# Tuning a minibinder against a MutT/nudix family protein

The starting design is a 70-residue minibinder that sits mostly against the loops of its target, a MutT/nudix family protein from the TACK group.

Starting design: GVSDREMSELLHDLYKKYPIEAPKEEAGFSPAQLWRFGATLEQLVEFLAQFNPEAAKEFEKRYKEIEAKN

Target: MSVLLDGGSGRYRVLVVKRVESSIDPWSGDWALPGGRMEATDPDLRATAVRETLEETGIDLRSSAEFMFELDFFSPTNAPWMHVKPFAYRLLRHVDVRLSRELSDYVWVYLDDLRESIDQSGRPEFRLAGGGRIWGMTARILLAVKERLGYR

The binder's second helix lays W35, R36 and F37 along target G35, G36 and R37, while binder L34 rests on target W81 and M82. From the preceding loop, F29 reaches target P76, M82 and M137. The first helix meets target I24, the third meets target W81, and several binder residues surround target W27.

Structures and outcomes here are all computed: a prediction, not an experiment, settles each comparison. Each trial mutates the template, meaning the best design so far, and its mutations are kept only if it comes out ahead. Mutated positions always belong to the binder.

## Y15E/F29Y

What happens with Y15E in the first helix and F29Y in the following loop?

The pair is predicted to be damaging. Y15 lies against target I24, D25 and W27, whereas glutamate only grazes target P26. Y29 trades target M82 for W135 and adds a hydrogen bond to the target M137 backbone. The binder also shifts, so the lost aromatic packing at 15 is only one possible cause.

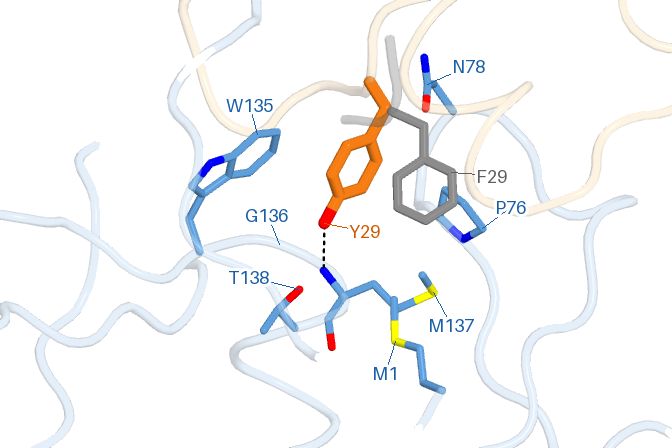
F29Y, with the old side chain gray, the new one orange, and target residues including P76, W135 and M137 blue. Only one of the repeated predictions is pictured each time, with dashes for its possible hydrogen bonds; some don't hold up in repeat predictions, and the text doesn't count them.

## R36H/F51P

How does the design fare with R36H in the second helix and F51P in a later loop?

It comes out ahead in the prediction and becomes the template. Histidine gives up arginine's salt bridges to target E52 and E56, but hydrogen-bonds to E56, rests on target G36 and keeps the bonds to the target backbone. Removing a positive charge beside target R19 may help. P51 loses phenylalanine's contact with target W27, and the two effects cannot be separated.

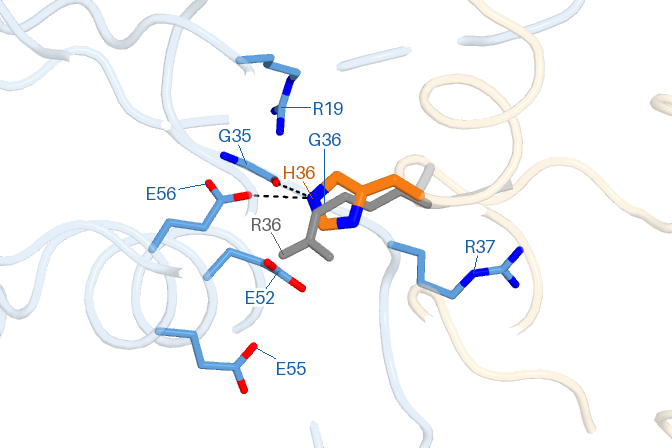
R36H among target R19, G36, E52 and E56.

## E25Y/S30M

What follows from the loop mutations E25Y/S30M?

The design falls far behind in the prediction. Position 25 moves from target Q120 to D119 and S121, while methionine touches target W27 as serine does. Binder Q33 and F47 lose target R19 and W27 respectively, but the contacts do not clearly explain so large a drop.

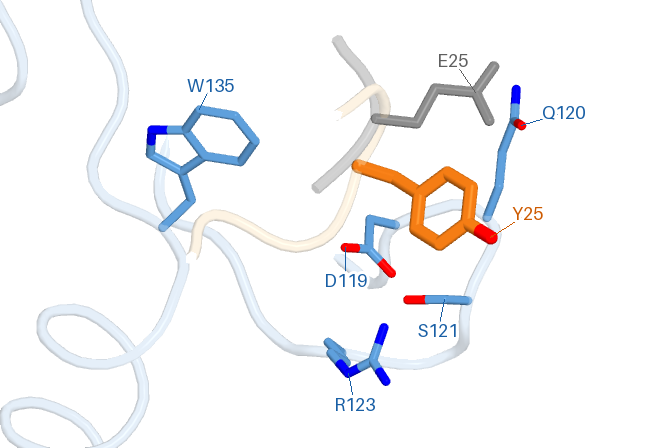
E25Y near target D119, Q120 and S121.

## I20F/F29H

How does the same loop take I20F/F29H?

These mutations are predicted to be severely damaging. Position 20 stays at the fringe, near target P26. H29 retains target P76 and M137 but loses M82, suggesting that a smaller, more polar ring fills this hydrophobic pocket poorly.

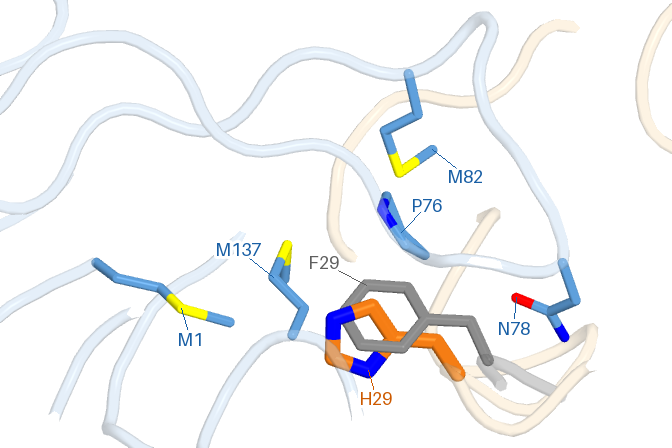
F29H with target P76, M82 and M137.

## A27H/F37D

What if A27H in the loop accompanies F37D in the second helix?

The prediction puts this design far behind. H27 keeps target W135 and adds contacts with target W27 and D30. Aspartate at 37 leaves target M1, G35 and G36 for R37 and the M38 backbone. Glycines expose flat backbone that a ring can cover, and a short, charged side chain is probably a poor substitute.

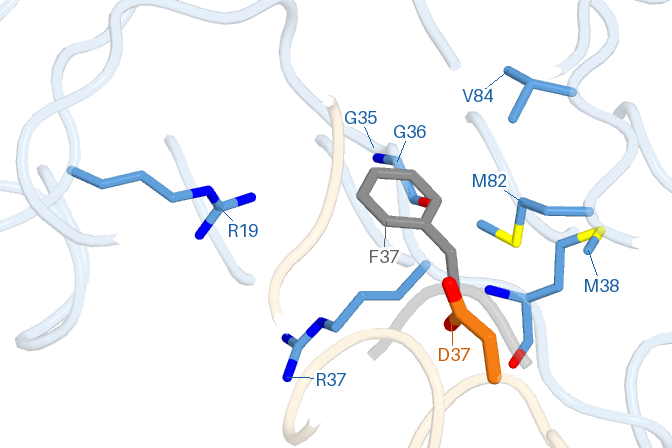
F37D beside target G35, G36, R37 and M38.

## A22W/F29W

What do two loop tryptophans, A22W/F29W, do?

They are predicted to be advantageous, and join R36H/F51P in the template. W22 touches target P26 and W27, as alanine does. W29 keeps target P76, M82 and M137 and the backbone hydrogen bond to target N78, while extending to target M1 and V84. Fuller occupation of the pocket is a plausible reason, though W22 may contribute, as may new hydrogen bonds from binder E26 and S30 to target W27 and D25.

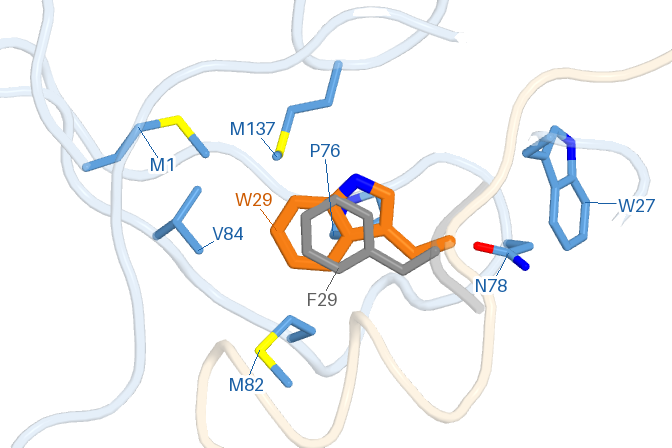
F29W among target M1, P76, M82, V84 and M137.

## G28D/H36R

Where does the design land with G28D in the loop and the reversion H36R?

It lands far behind in the prediction. Where glycine makes little contact, D28 gains hydrogen bonds and a salt bridge to target R140. R36 recovers its bridges to target E52 and E56, but again approaches the positive target R19. Repulsion and the cost of stripping water from charged groups may outweigh the added bonds.

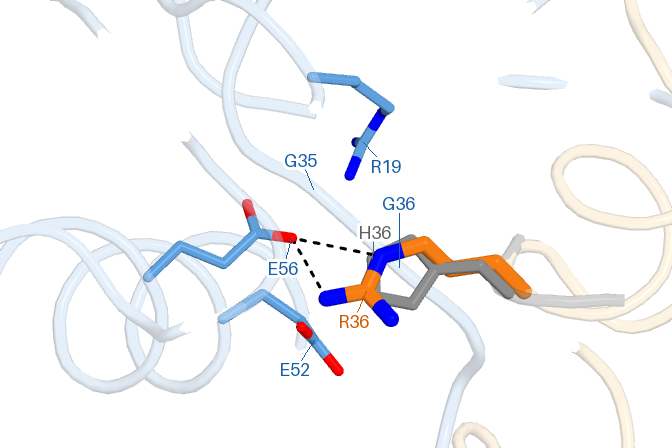
H36R with target R19, E52 and E56.

## L34F/F37D

How does the second helix respond to L34F/F37D?

The combination is predicted to be highly damaging. F34 keeps target A79 and M82 but loses W81. D37 again abandons target M1, G35 and G36, and the binder settles differently. Two large setbacks with different partners cast suspicion on F37D without isolating it.

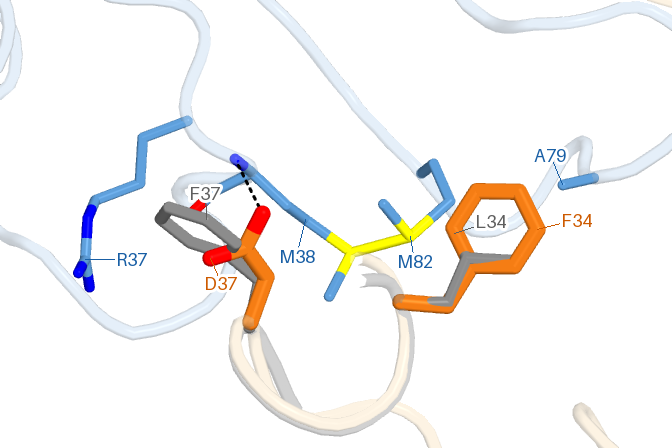
L34F/F37D near target R37, M38, A79 and M82, with the old binder overlaid on the new pose.

## W22D/E26L

What comes of W22D/E26L, which relocates a negative charge within the loop?

It comes out behind in the prediction. D22 has no lasting hold on the target, and L26 takes over tryptophan's contacts with target P26 and W27 while losing the backbone hydrogen bond to W27. Leucine's packing apparently does not repay these losses.

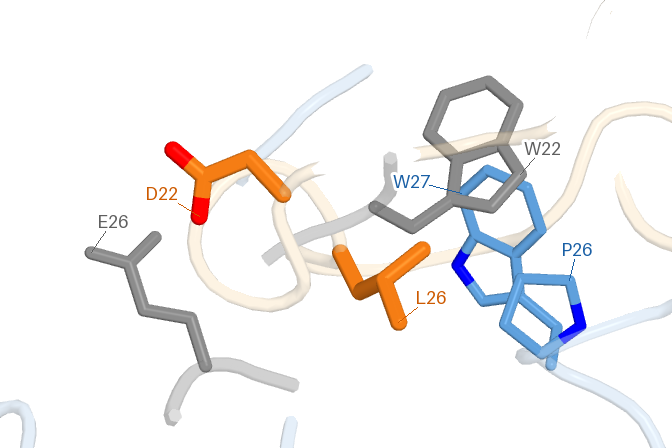
W22D/E26L beside target P26 and W27, with the old binder superimposed on the new pose.

## W29Y/L34M

How do W29Y in the loop and L34M in the second helix compare with the template?

Together they are predicted to be damaging. Tyrosine no longer reaches target M1 and V84, and methionine loses target A79. This fits a pocket that prefers the larger ring, although binder F47 also loses its contacts with target N78 and W81.

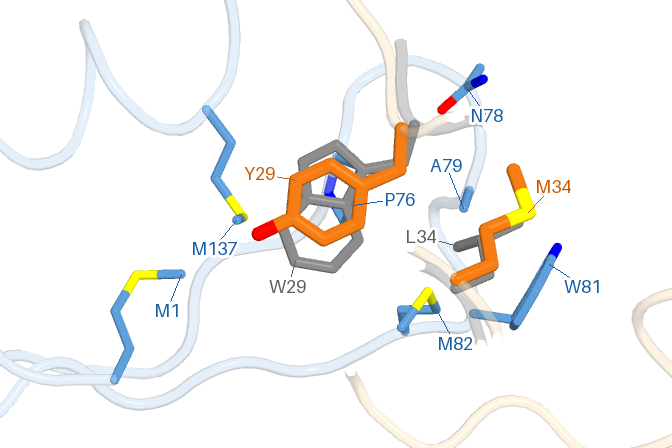
W29Y/L34M with target M1, P76, A79, W81 and M82.

## R5E/F37K

What is the effect of R5E in the first helix with F37K in the second?

The design comes out far behind in the prediction. E5 forms a salt bridge to target R101, where arginine has no stable partner. K37 touches and hydrogen-bonds to target G35 but loses M1 and G36. A positive chain may replace the ring no better than a negative one.

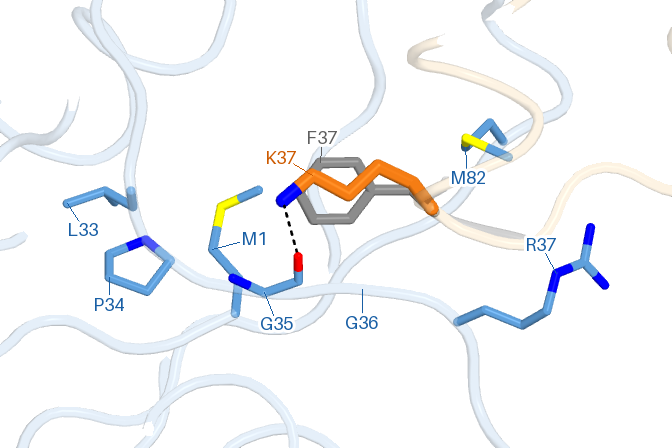
F37K near target M1, G35 and G36.

## R5E/E25I

And if R5E is paired with the loop mutation E25I?

This is predicted to be strongly damaging too. The bridge to target R101 reappears, and position 25 moves from the edge of target S121 and W135 onto N78. Binder E26 and S30 lose their hydrogen bonds to target W27 and D25, so loop rearrangement may be costly, though R5E itself could share the blame.

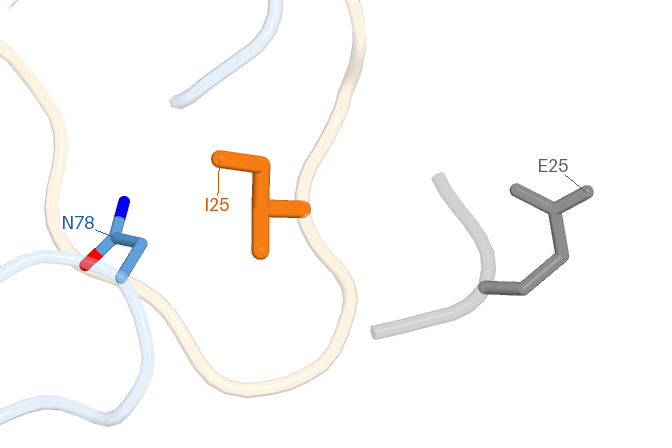
E25I beside target N78, with the old binder overlaid on the new pose.

## W35Q/H36W

What happens when neighbors in the second helix change through W35Q/H36W?

The result trails the template by a wide margin in the prediction. W36 preserves histidine's bonds and adds packing against target E56 and E102. Q35, however, loses both the packing and the backbone bond to target R37, and binder A39 loses its bond there too. Loosening the hold on that arginine is a likely cost.

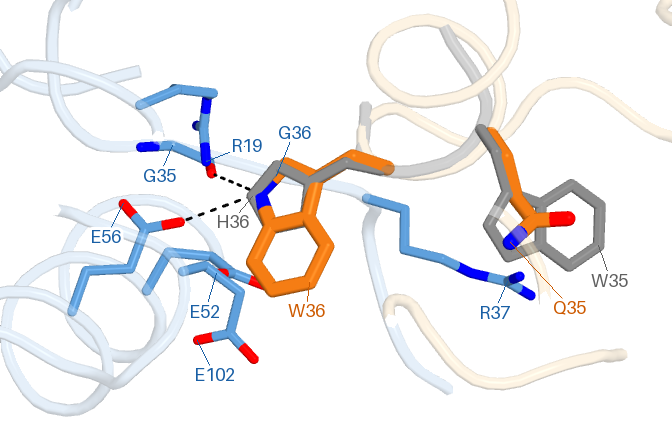
W35Q/H36W among target G36, R37, E56 and E102.

## A27I/H36R

How does H36R fare alongside A27I in the loop?

The pair is predicted to be very damaging. I27 touches target W135 just as alanine does. R36 regains its salt bridges, but leaves target G36 and sits near target R19. Every comparison of arginine with histidine here favors the histidine design, though always with a second mutation present.

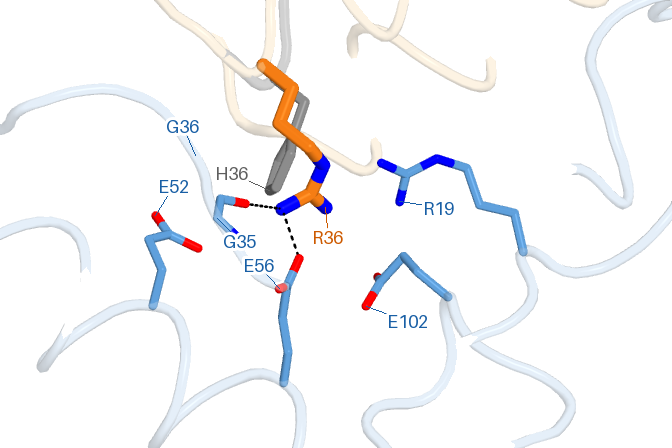
H36R near target R19, G36, E52 and E56.

## R5H/E26Y

What do R5H in the first helix and E26Y in the loop bring?

They leave the design behind in the prediction. H5 gains contact with target R101. The backbone hydrogen bond at 26 switches from target W27 to N78, and binder S30 loses its bond to target D25, which may mean a less favorable seating of the loop.

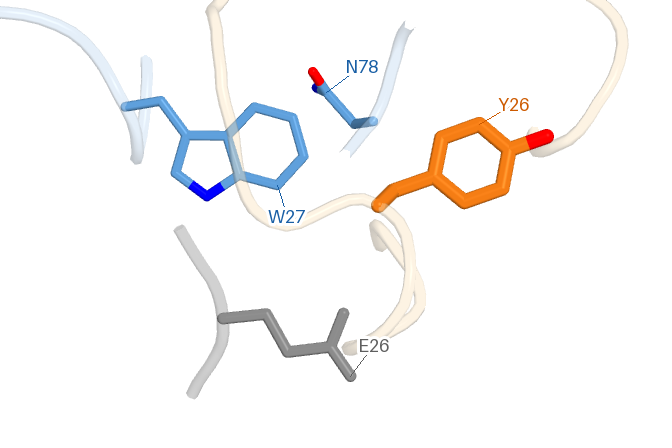
E26Y with target W27 and N78, the old binder superimposed on the new pose.

## W35Y/F37H

What results from exchanging rings in the second helix with W35Y/F37H?

The exchange is predicted to be tolerated, finishing about level, so the template is unchanged. Y35 keeps the packing and backbone bond to target R37. H37 loses target M1 but still covers G35 and G36, suggesting that a flat ring matters more here than its exact identity.

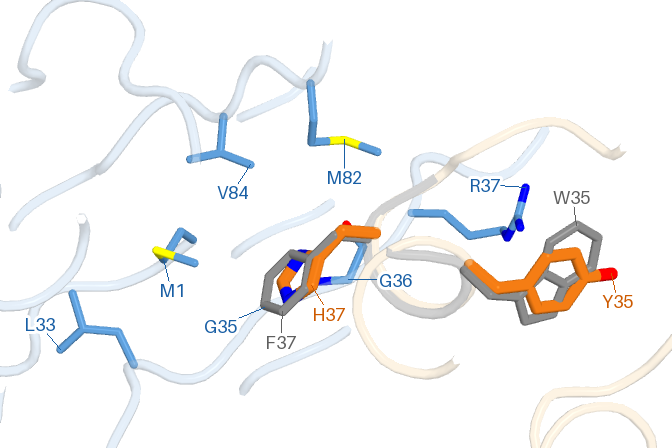
W35Y/F37H beside target M1, G35, G36 and R37.

## F37I/F47M

How does F37I work out with F47M in the third helix?

It is predicted to be heavily damaging. I37 leaves target M1, G35 and G36 for M82, and M47 leaves target N78 and W81 for W27. Binder W29 also loses part of its pocket. Hydrophobicity alone seems insufficient at 37, though F47M may contribute to the drop.

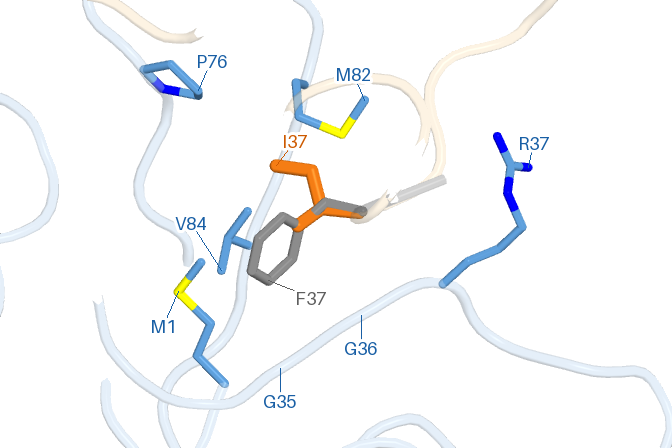
F37I with target M1, G35, G36 and M82.

## Y15F/G38E

What about Y15F in the first helix with G38E just after the second?

This design comes out far behind in the prediction. In the template, Y15 touches target I24 and G38 skims target R37 and M82. The mutant cannot be placed reliably on the target, so its contacts offer no explanation. Glutamate might crowd a turn suited to glycine, but the missing tyrosine hydroxyl could also matter.

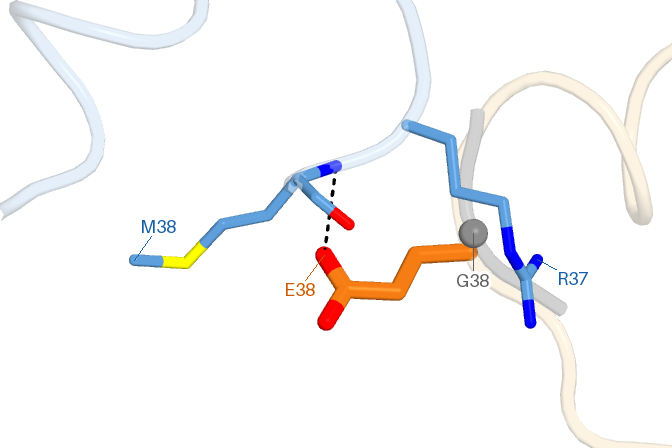
G38E near target R37 and M38.

## R36H/F51P/A22W/F29W

The best design overall carries these four mutations. It comes out ahead of the start in the prediction, with a confidently modelled interface.

Final design: GVSDREMSELLHDLYKKYPIEWPKEEAGWSPAQLWHFGATLEQLVEFLAQPNPEAAKEFEKRYKEIEAKN

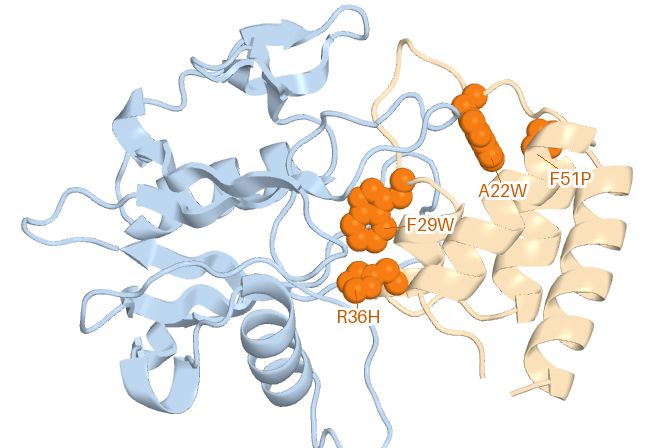
The final complex, with the target pale blue, the binder pale orange and the side chains of A22W, F29W, R36H and F51P as orange spheres.

## What this target wants from a binder

Because the mutations come in pairs, preferences at single positions are inferences. The predictions favor a large aromatic side chain at binder position 29, with tryptophan filling the pocket of target M1, P76, M82, V84 and M137. They also favor a run of rings in the second helix: tryptophan or tyrosine at 35 against target R37, histidine at 36 bonding to target E56 and the backbone of target G35 and R37, and phenylalanine or histidine at 37 over target G35 and G36.

Around this core, the favored design has W22 on target P26 and W27, E26 and S30 anchoring the loop by hydrogen bonds, L34 and F47 against target W81, and small residues at 27, 28 and 38.

The predictions disfavor designs with smaller rings at 29, arginine at 36, or charged or aliphatic side chains at 37. They also argue against trading close packing and backbone hydrogen bonds for extra salt bridges, which repeatedly appear in designs that come out behind.